The target is a GYD domain-containing protein from Hyphomicrobiales, possibly a single domain of it: MRPTTTQQLAIEAMLNSLLGPRVYDRLCLGMKVGGMDEDVLYVFVSDEACAAEIEAVHTDDFALAAEHVLNQPVRCVNVIPYDFSDLSSP

The starting binder is a nanobody (VHH) of 124 residues: EVQLVESGGGVVQPGRSLRLSCAASGFPLTRAEMHWVRQAPGKGLEWIGYIGAFGNTRYNPSLKSLVTISRDDSTNTLYLQMNSLRAEDTAIYYCAKAVFRLDDDSFEIRLAYWGKGTLVTVSS

Modelled complex:
Amino acid sequence: MRPTTTQQLAIEAMLNSLLGPRVYDRLCLGMKVGGMDEDVLYVFVSDEACAAEIEAVHTDDFALAAEHVLNQPVRCVNVIPYDFSDLSSP
Amino acid sequence: EVQLVESGGGVVQPGRSLRLSCAASGFPLTRAEMHWVRQAPGKGLEWIGYIGAFGNTRYNPSLKSLVTISRDDSTNTLYLQMNSLRAEDTAIYYCAKAVFRLDDDSFEIRLAYWGKGTLVTVSS
């Protein structure tokens, strides 16, 4: 399930508040909220070091923001290193 | 080229444990979401669980107490540990690699690459 554009912006705004704008700008400018698969939030991050930091330190904030905006449980956050320049899959 | 080769299947007695391997090439497991799926004779596919790029795991709730997924990054090998095997665990076991598509309006997860499977027969 792909959140609407409005929901994606709301999640990002809440993450900016939870993380603070300095951390948010460093980690999340190369990040996209992908969507929900059941109760799992998928988050796509182009920079591998940023992805590792989000996975290690910030998944609770991502879950909280997504639960609030989407009004559904988020029990897990999967962070995927992703090359946004590759628009097709094999 | 993405390739997946399962091994470690065979005939085992009920109550025993078995560890399956999946040798992956063409990509590092540390950048992938990898799944185990099985198919019992005459039945559909049953999802077992996955391990994500950072080692996070998730399991089919009906199998959670019986299975563990792990990997060895140095050998790029995925594992499935199965305990307390029963006759209903007889199946072909596959490892599979997820591929993701993310468009402005859509988000899709697909198990795009599969091994040829390894047969586990639990004989009583």
């Amino acid at each position: 399930m792909r959140p609407t554009t409005t929901q994606q912006l709301a999640i990002e705004a809440m993450l900016n508040s939870l993380l603070g704008p300095r951390v948010y700008d460093r980690l999340c400018l190369g990040m996209k909220v992908g969507g929900m698969d059941e109760d799992v939030l998928y988050v796509f991050v182009s920079d591998e070091a940023c992805a590792a930091e989000i996975e290690a330190v910030h998944t609770d904030d991502f879950a909280l923001a997504a639960e609030h905006v989407l009004n559904q449980p988020v029990r897990c956050v999967n962070v995927i290193p992703y090359d946004f320049s590759d628009l097709s899959s094999p | 080229e993405v390739q997946l080769v399962e091994s470690g299947g065979g005939v085992v007695q009920p109550g025993r444990s078995l560890r399956l391997s999946c040798a992956a090439s063409g990509f590092p497991l540390t950048r992938a979401e990898m799944h185990w799926v099985r198919q019992a004779p005459g039945k559909g596919l049953e999802w077992i669980g996955y391990i994500g790029a950072f080692g996070n795991t998730r399991y089919n709730p009906s199998l959670k107490s019986l299975v563990t997924i792990s990997r060895d990054d140095s050998t790029n090998t995925l594992y499935l540990q199965m305990n307390s095997l029963r006759a209903e665990d007889t199946a072909i076991y596959y490892c599979a690699k997820a591929v993701f598509r993310l468009d402005d309006d859509s988000f899709e997860i697909r198990l795009a690459y599969w091994g040829k499977g390894t047969l586990v027969t639990v004989s009583s």

Numbering is sequential along each chain and follows no antibody scheme. The site centres on target strands carrying V40, Y42, F44, N78 and I80, flanked by the helical residues E48, A51, A52 and E55. All three binder CDR loops reach it. Structures and outcomes alike come from comparing predicted interfaces, and none is measured. Each mutant carries binder replacements made on the running best, initially the starting design, and they are kept only if the mutant outperforms it in silico.

The first mutant combines R101L and F107N in CDR3. R101 has no stable partner, whereas F107 lies against target R2, G34, G35, Y42 and F44. Computed binding goes down sharply, and the binder cannot be placed with confidence. A small amide is probably a poor cover for this patch of glycines and aromatic rings, although R101L may contribute.

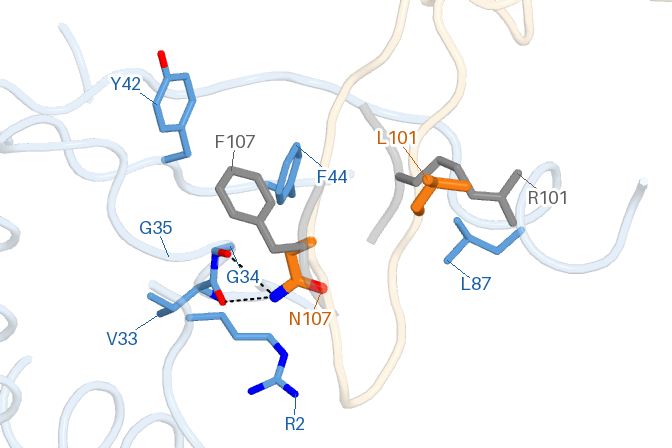
F107N and R101L near target R2, G34, G35, Y42 and F44, with old side chains gray, new ones orange and target residues blue. Dashes in these pictures mark polar contacts in a single prediction; the text counts only contacts that most of the models share.

F107I changes the same ring alongside E33Q in CDR1, where the glutamate hydrogen-bonds to target Y42 and N78. Predicted affinity is far lower, with no reliable docking arrangement. Isoleucine is still hydrophobic and glutamine can still hydrogen-bond, which suggests that the flat ring, the negative charge or both matter.

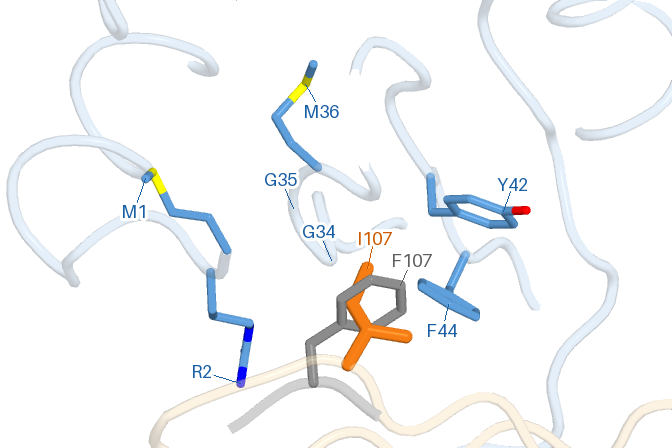
F107I beside target R2, G34, G35, Y42 and F44.

A53G in CDR2 and Y113R in CDR3 replace residues that rest on target P81 and P90, respectively. The mutant underperforms in silico. Neither new residue holds a contact, and binder Y50 stops packing against target N78. The loss of nonpolar contact with the prolines is a plausible cause.

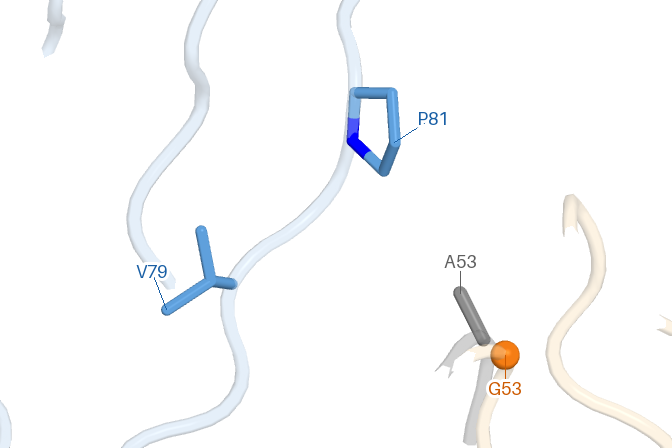
A53G next to target V79 and P81.

F100I and R101Y alter neighbours in CDR3, of which only F100 engages the target, at Y42, F44 and I80. By the model, this mutant is much less likely to bind. Its position on the target is uncertain. A branched side chain may fit the aromatic cluster less well than a ring, but the added tyrosine could also be responsible.

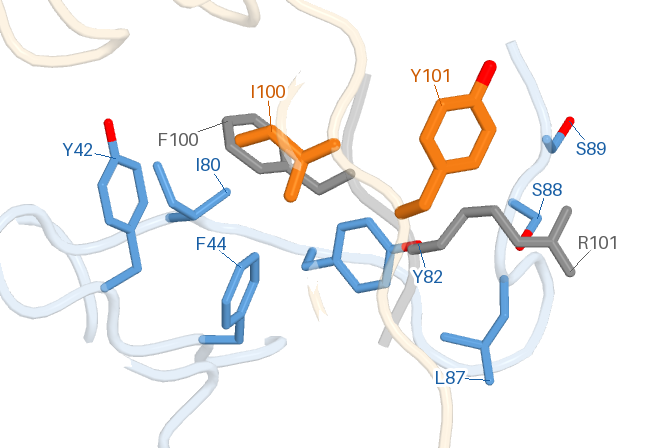
F100I and R101Y with target Y42, F44, I80 and Y82.

E33W replaces the glutamate bonded to target Y42 and N78, while F54Y adds a hydroxyl to a CDR2 ring touching target A51, A52, E55, V79 and P81. Predicted affinity is about the same, so neither is kept. W33 trades the hydrogen bonds for packing against target N78, I80 and F84, and Y54 retains only the helix contacts. Binder R31 gains contacts with target D83 and F84, while binder Y50 and L102 lose some packing. The gains and losses may cancel.

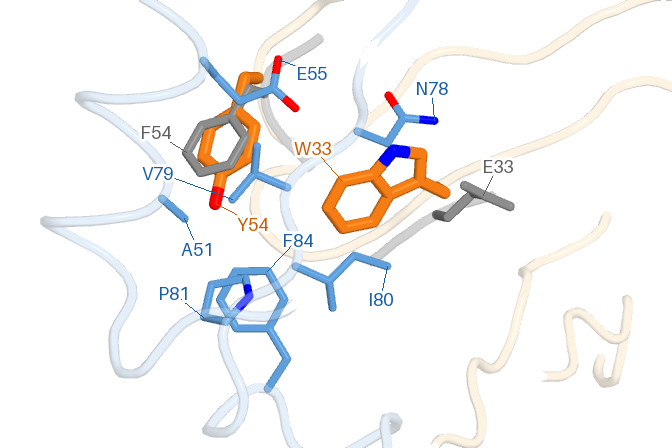
F54Y and E33W among target A51, E55, N78, I80 and F84.

F54N and F100I remove the rings facing the target helix and the target's Y42, F44 and I80 cluster. Computed binding goes down steeply, and no dependable complex emerges. Shrinking two hydrophobic contacts at once probably leaves too little buried surface, though their shares cannot be separated.

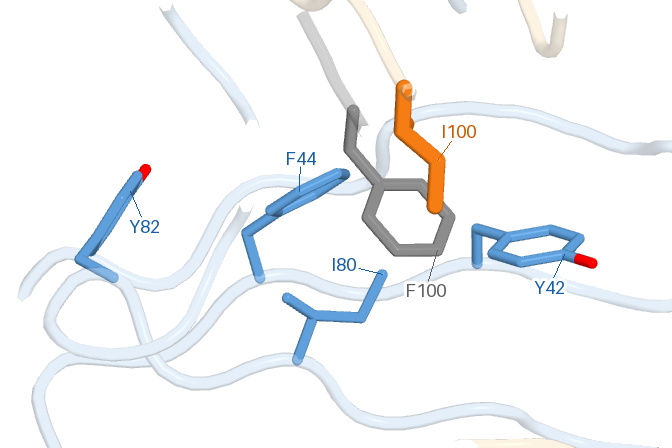
F100I against target Y42, F44, I80 and Y82.

In CDR3, I109A shortens a side chain lying on target D37 and Y42, and Y113I replaces the ring on target P90. The model rates the mutant less likely to bind. Both positions disengage, and binder R58 loses its salt bridge to target E38. The smaller side chains appear unable to reach their former partners.

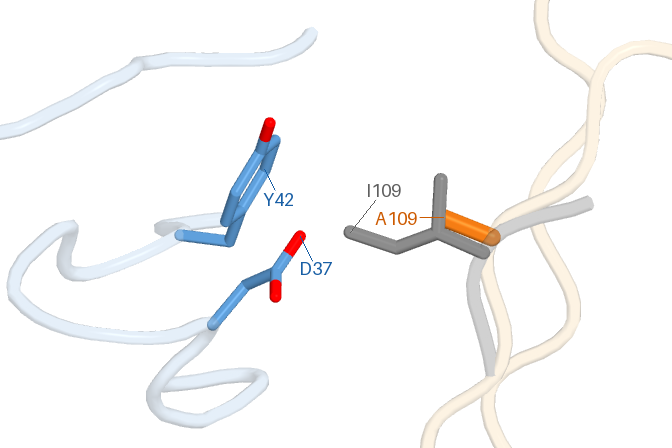
I109A beside target D37 and Y42.

S106N changes a serine that only grazes target R2, and F107L changes the adjacent ring over target G34 and G35. Predicted affinity is lower. N106 remains peripheral and L107 touches the same residues as phenylalanine, while binder Y50 loses its packing against target N78. Leucine may fill the patch less closely than a flat ring, though the contacts alone do not establish this.

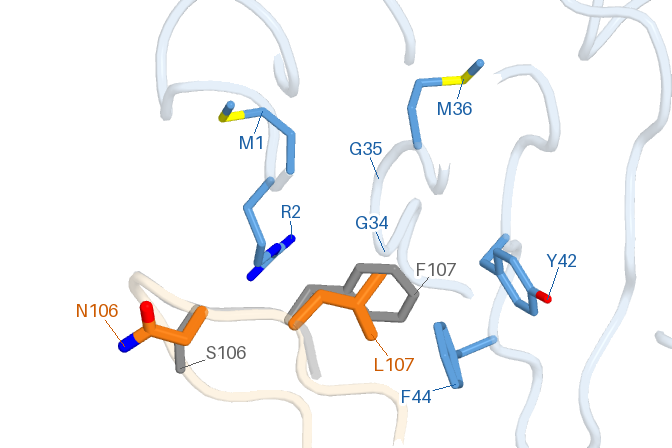
F107L and S106N near target R2, G34, G35, Y42 and F44.

V99Y enlarges a CDR3 residue touching target S89, and I109L reshapes the one on target D37 and Y42. In silico, the pair underperforms. Y99 meets target P90 instead, L109 keeps the old partners, and the salt bridge from binder R58 to target E38 disappears. A small shift in how the binder sits could explain the decline.

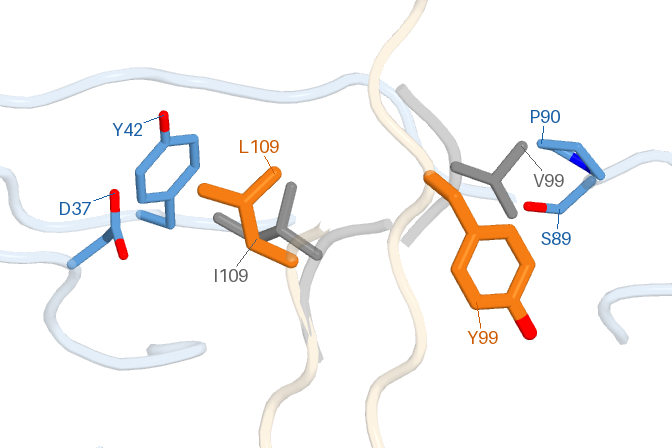
I109L and V99Y with target D37, Y42, S89 and P90.

Y50F removes the hydroxyl from a CDR2 tyrosine that hydrogen-bonds to target N78, and I109Y puts a ring where isoleucine meets target D37 and Y42. The mutant is far less likely to bind, by the model, and has no trustworthy placement. The missing hydrogen bond and crowding at position 109 are both possible reasons.

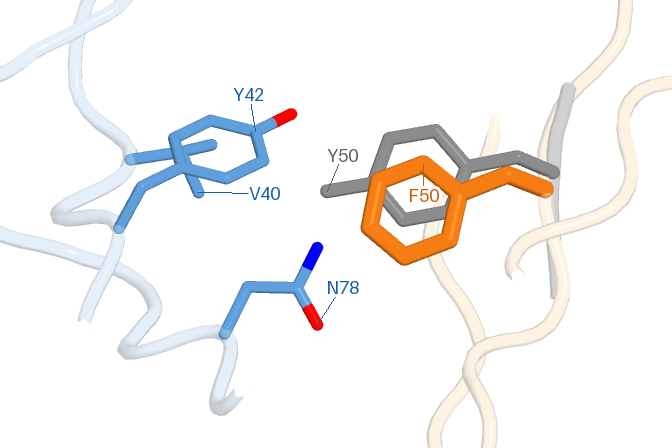
Y50F near target V40, Y42 and N78.

F100I and F107T replace the two CDR3 rings that share target Y42 and F44. Computed binding goes down by a wide margin, leaving the bound geometry unresolved. Two smaller, branched side chains presumably cannot cover this aromatic surface.

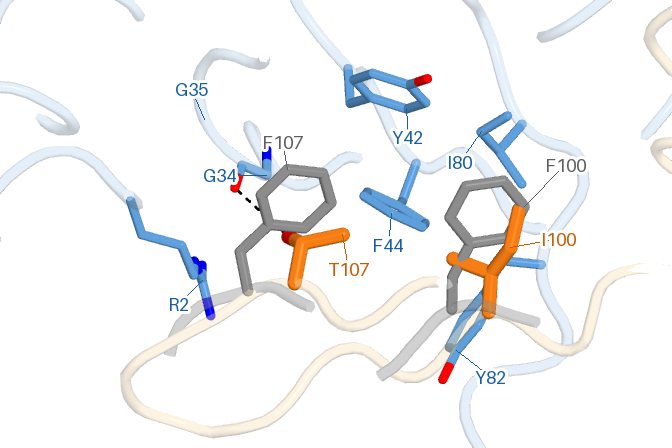
F107T and F100I around target G34, G35, Y42, F44 and I80.

R31H in CDR1 replaces an arginine salt-bridged to target E48. R58K in CDR2 replaces one that pairs with target E38 and D39 and leans on V40. Computed binding is essentially unchanged, and the running best stays. H31 hydrogen-bonds to target E48 and touches P81, while K58 keeps both salt bridges but leaves V40. Binder E33 loses its hydrogen bond to target N78, and Y50 its packing there. The acidic partners remain engaged, which may explain the tolerance.

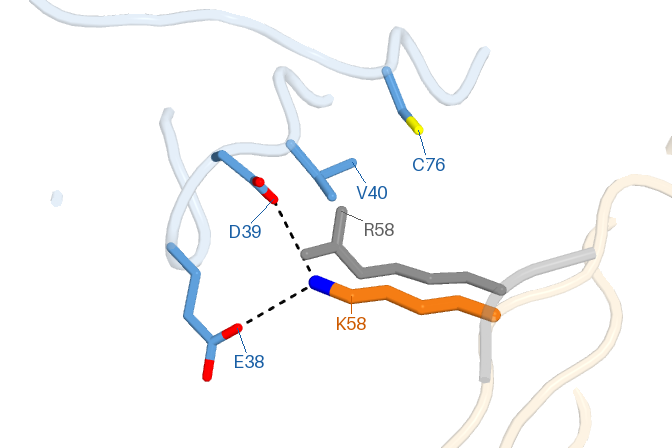
R58K facing target E38, D39, V40 and C76.

S106Y enlarges the serine at the fringe of target R2, while I109S puts a small polar group in place of the isoleucine on target D37 and Y42. The result is lower predicted affinity. Y106 adds no firm contact and S109 only brushes D37. Binder Y50 and R58 also lose their polar bonds to target N78 and E38, respectively. As with alanine, reduced packing at 109 may loosen the surrounding interface.

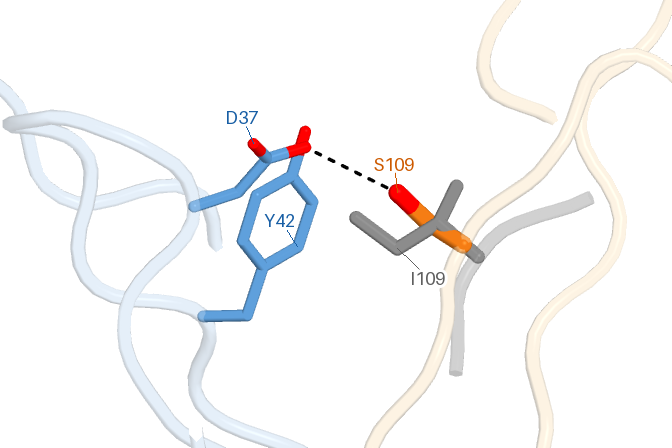
I109S beside target D37 and Y42.

E33V removes the carboxylate bonded to target Y42 and N78, and L102E puts a charge where a CDR3 leucine touches target R2, K32, G34 and F44. The mutant underperforms severely in silico, with no credible bound arrangement. Because the E33W mutant gives up the same hydrogen bonds without a net cost, valine's lack of compensating bulk or a partly buried charge at 102 may be involved.

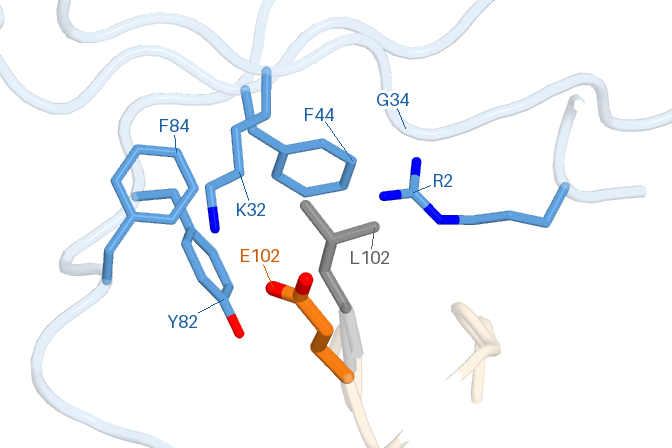
L102E laid onto the earlier design's pose, near target R2, K32, G34 and F44.

R58K again replaces the arginine on target E38, D39 and V40, now with R110Q at a CDR3 position that has no lasting target contact. Computed binding goes down. K58 keeps all the arginine's partners and Q110 stays unengaged, so the contacts do not explain the result.

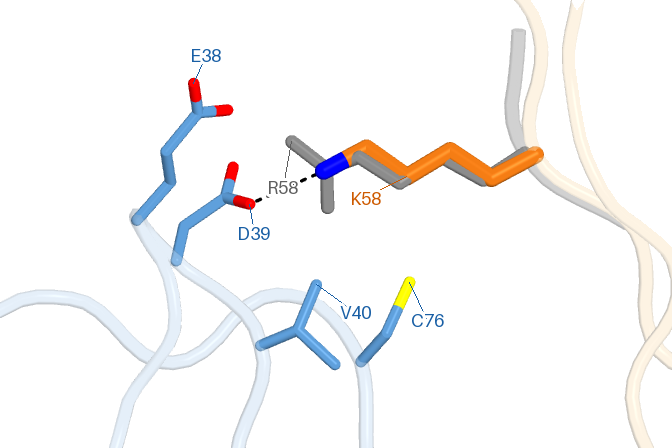
R58K with target E38, D39, V40 and C76.

Y50W replaces the tyrosine bonded to target N78, together with R58K at the contact with target E38, D39 and V40. This mutant outperforms the starting design in silico and becomes the running best, carrying both replacements forward. W50 gives up the hydrogen bond but spreads across target V40, C76 and N78, while K58 retains D39 and V40. The broader indole ring plausibly buries more strand surface. Neither earlier R58K mutant improves, which fits this reading, but Y50W is not tested alone.

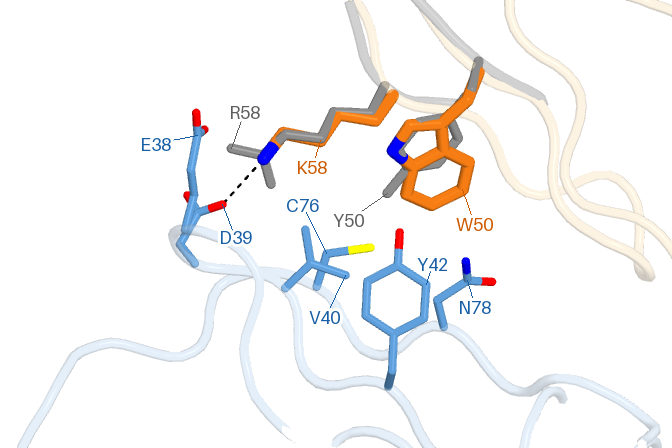
R58K and Y50W near target D39, V40, C76 and N78.

A53G removes the methyl group on target P81, and F107Q replaces the ring on target R2, G34, G35, Y42 and F44. Predicted affinity is much lower than for the running best. Q107 hydrogen-bonds to the backbone of target G35 and still touches G34 and F44, but loses R2 and Y42. G53 disengages, and binder L102 slips off target G34. The new hydrogen bond seems insufficient to offset the combined loss of packing.

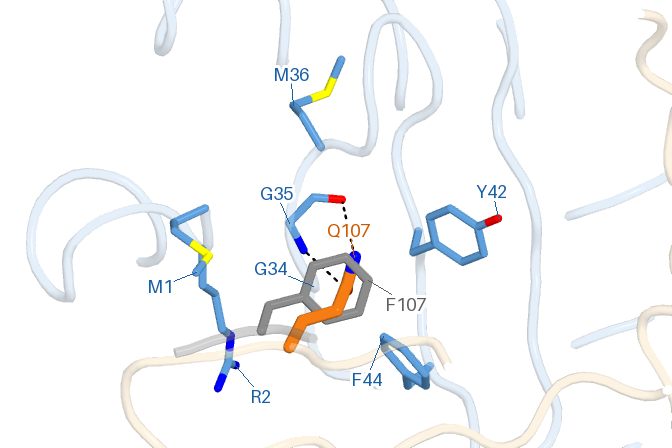
F107Q beside target R2, G34, G35, Y42 and F44.

F100Y adds a hydroxyl to the ring on target Y42, F44 and I80, and L102G removes a side chain that now touches target R2, K32 and G34. Computed binding goes up, and both replacements join the running best. Y100 keeps the old partners and adds target Y82 and L87, while G102 forms a backbone-to-backbone hydrogen bond with target S88. Binder R31 gains hydrogen bonds to target P81 and Y82. Glycine may let CDR3 settle differently as the tyrosine extends the packing, but neither effect is isolated.

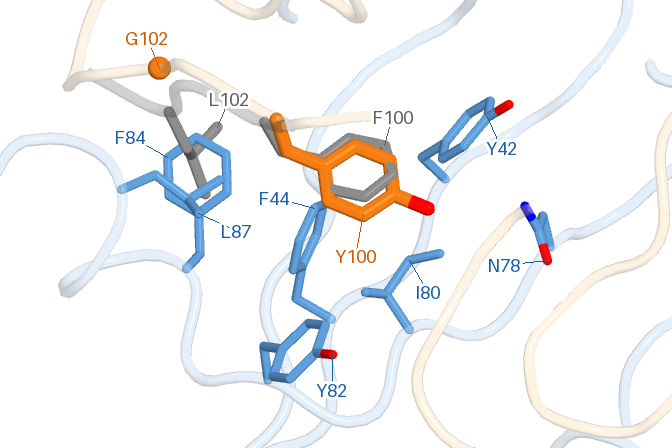
F100Y and L102G among target Y42, F44, I80, Y82 and L87.

The overall best design carries Y50W, R58K, F100Y and L102G. Its predicted affinity is far higher than that of the starting design, and its interface is modelled with moderate confidence.

Its sequence is: EVQLVESGGGVVQPGRSLRLSCAASGFPLTRAEMHWVRQAPGKGLEWIGWIGAFGNTKYNPSLKSLVTISRDDSTNTLYLQMNSLRAEDTAIYYCAKAVYRGDDDSFEIRLAYWGKGTLVTVSS

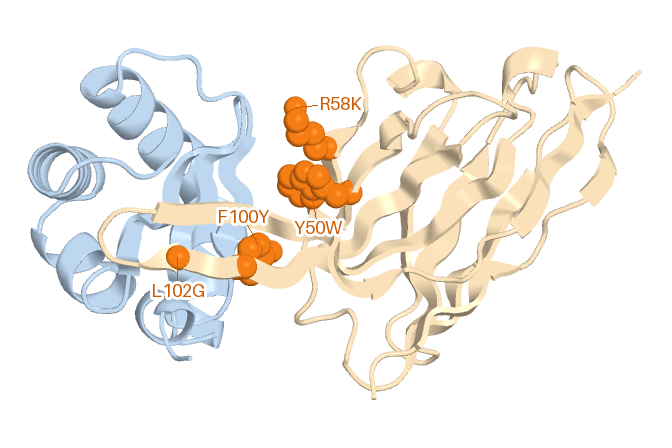
The whole final complex, with the target pale blue, the binder pale orange and side chains that differ from the start as orange spheres.

Against this target, the predictions favor aromatic rings at binder positions 100 and 107, both meeting target Y42 and F44. Phenylalanine or tyrosine suits 100, and phenylalanine suits 107, where it also covers target G34 and G35. Every mutant lacking either ring has lower predicted affinity, usually by a large margin, although each also carries a second replacement. Isoleucine is preferred at 109, against target D37 and Y42, and glycine at 102 is favored in combination with Y100.

In CDR2, the predictions favor tryptophan at 50 across target V40, C76 and N78, paired with lysine at 58 beside target D39. They also support keeping alanine at 53 on target P81 and an aromatic ring at 54 on the target helix. CDR1 appears more tolerant: arginine or histidine at 31 can engage target E48, and glutamate or tryptophan at 33 can meet target N78. The changes to avoid are aliphatic or polar substitutes for the central rings, a different size or branching at 109, and trimming a packed side chain without gaining contact elsewhere.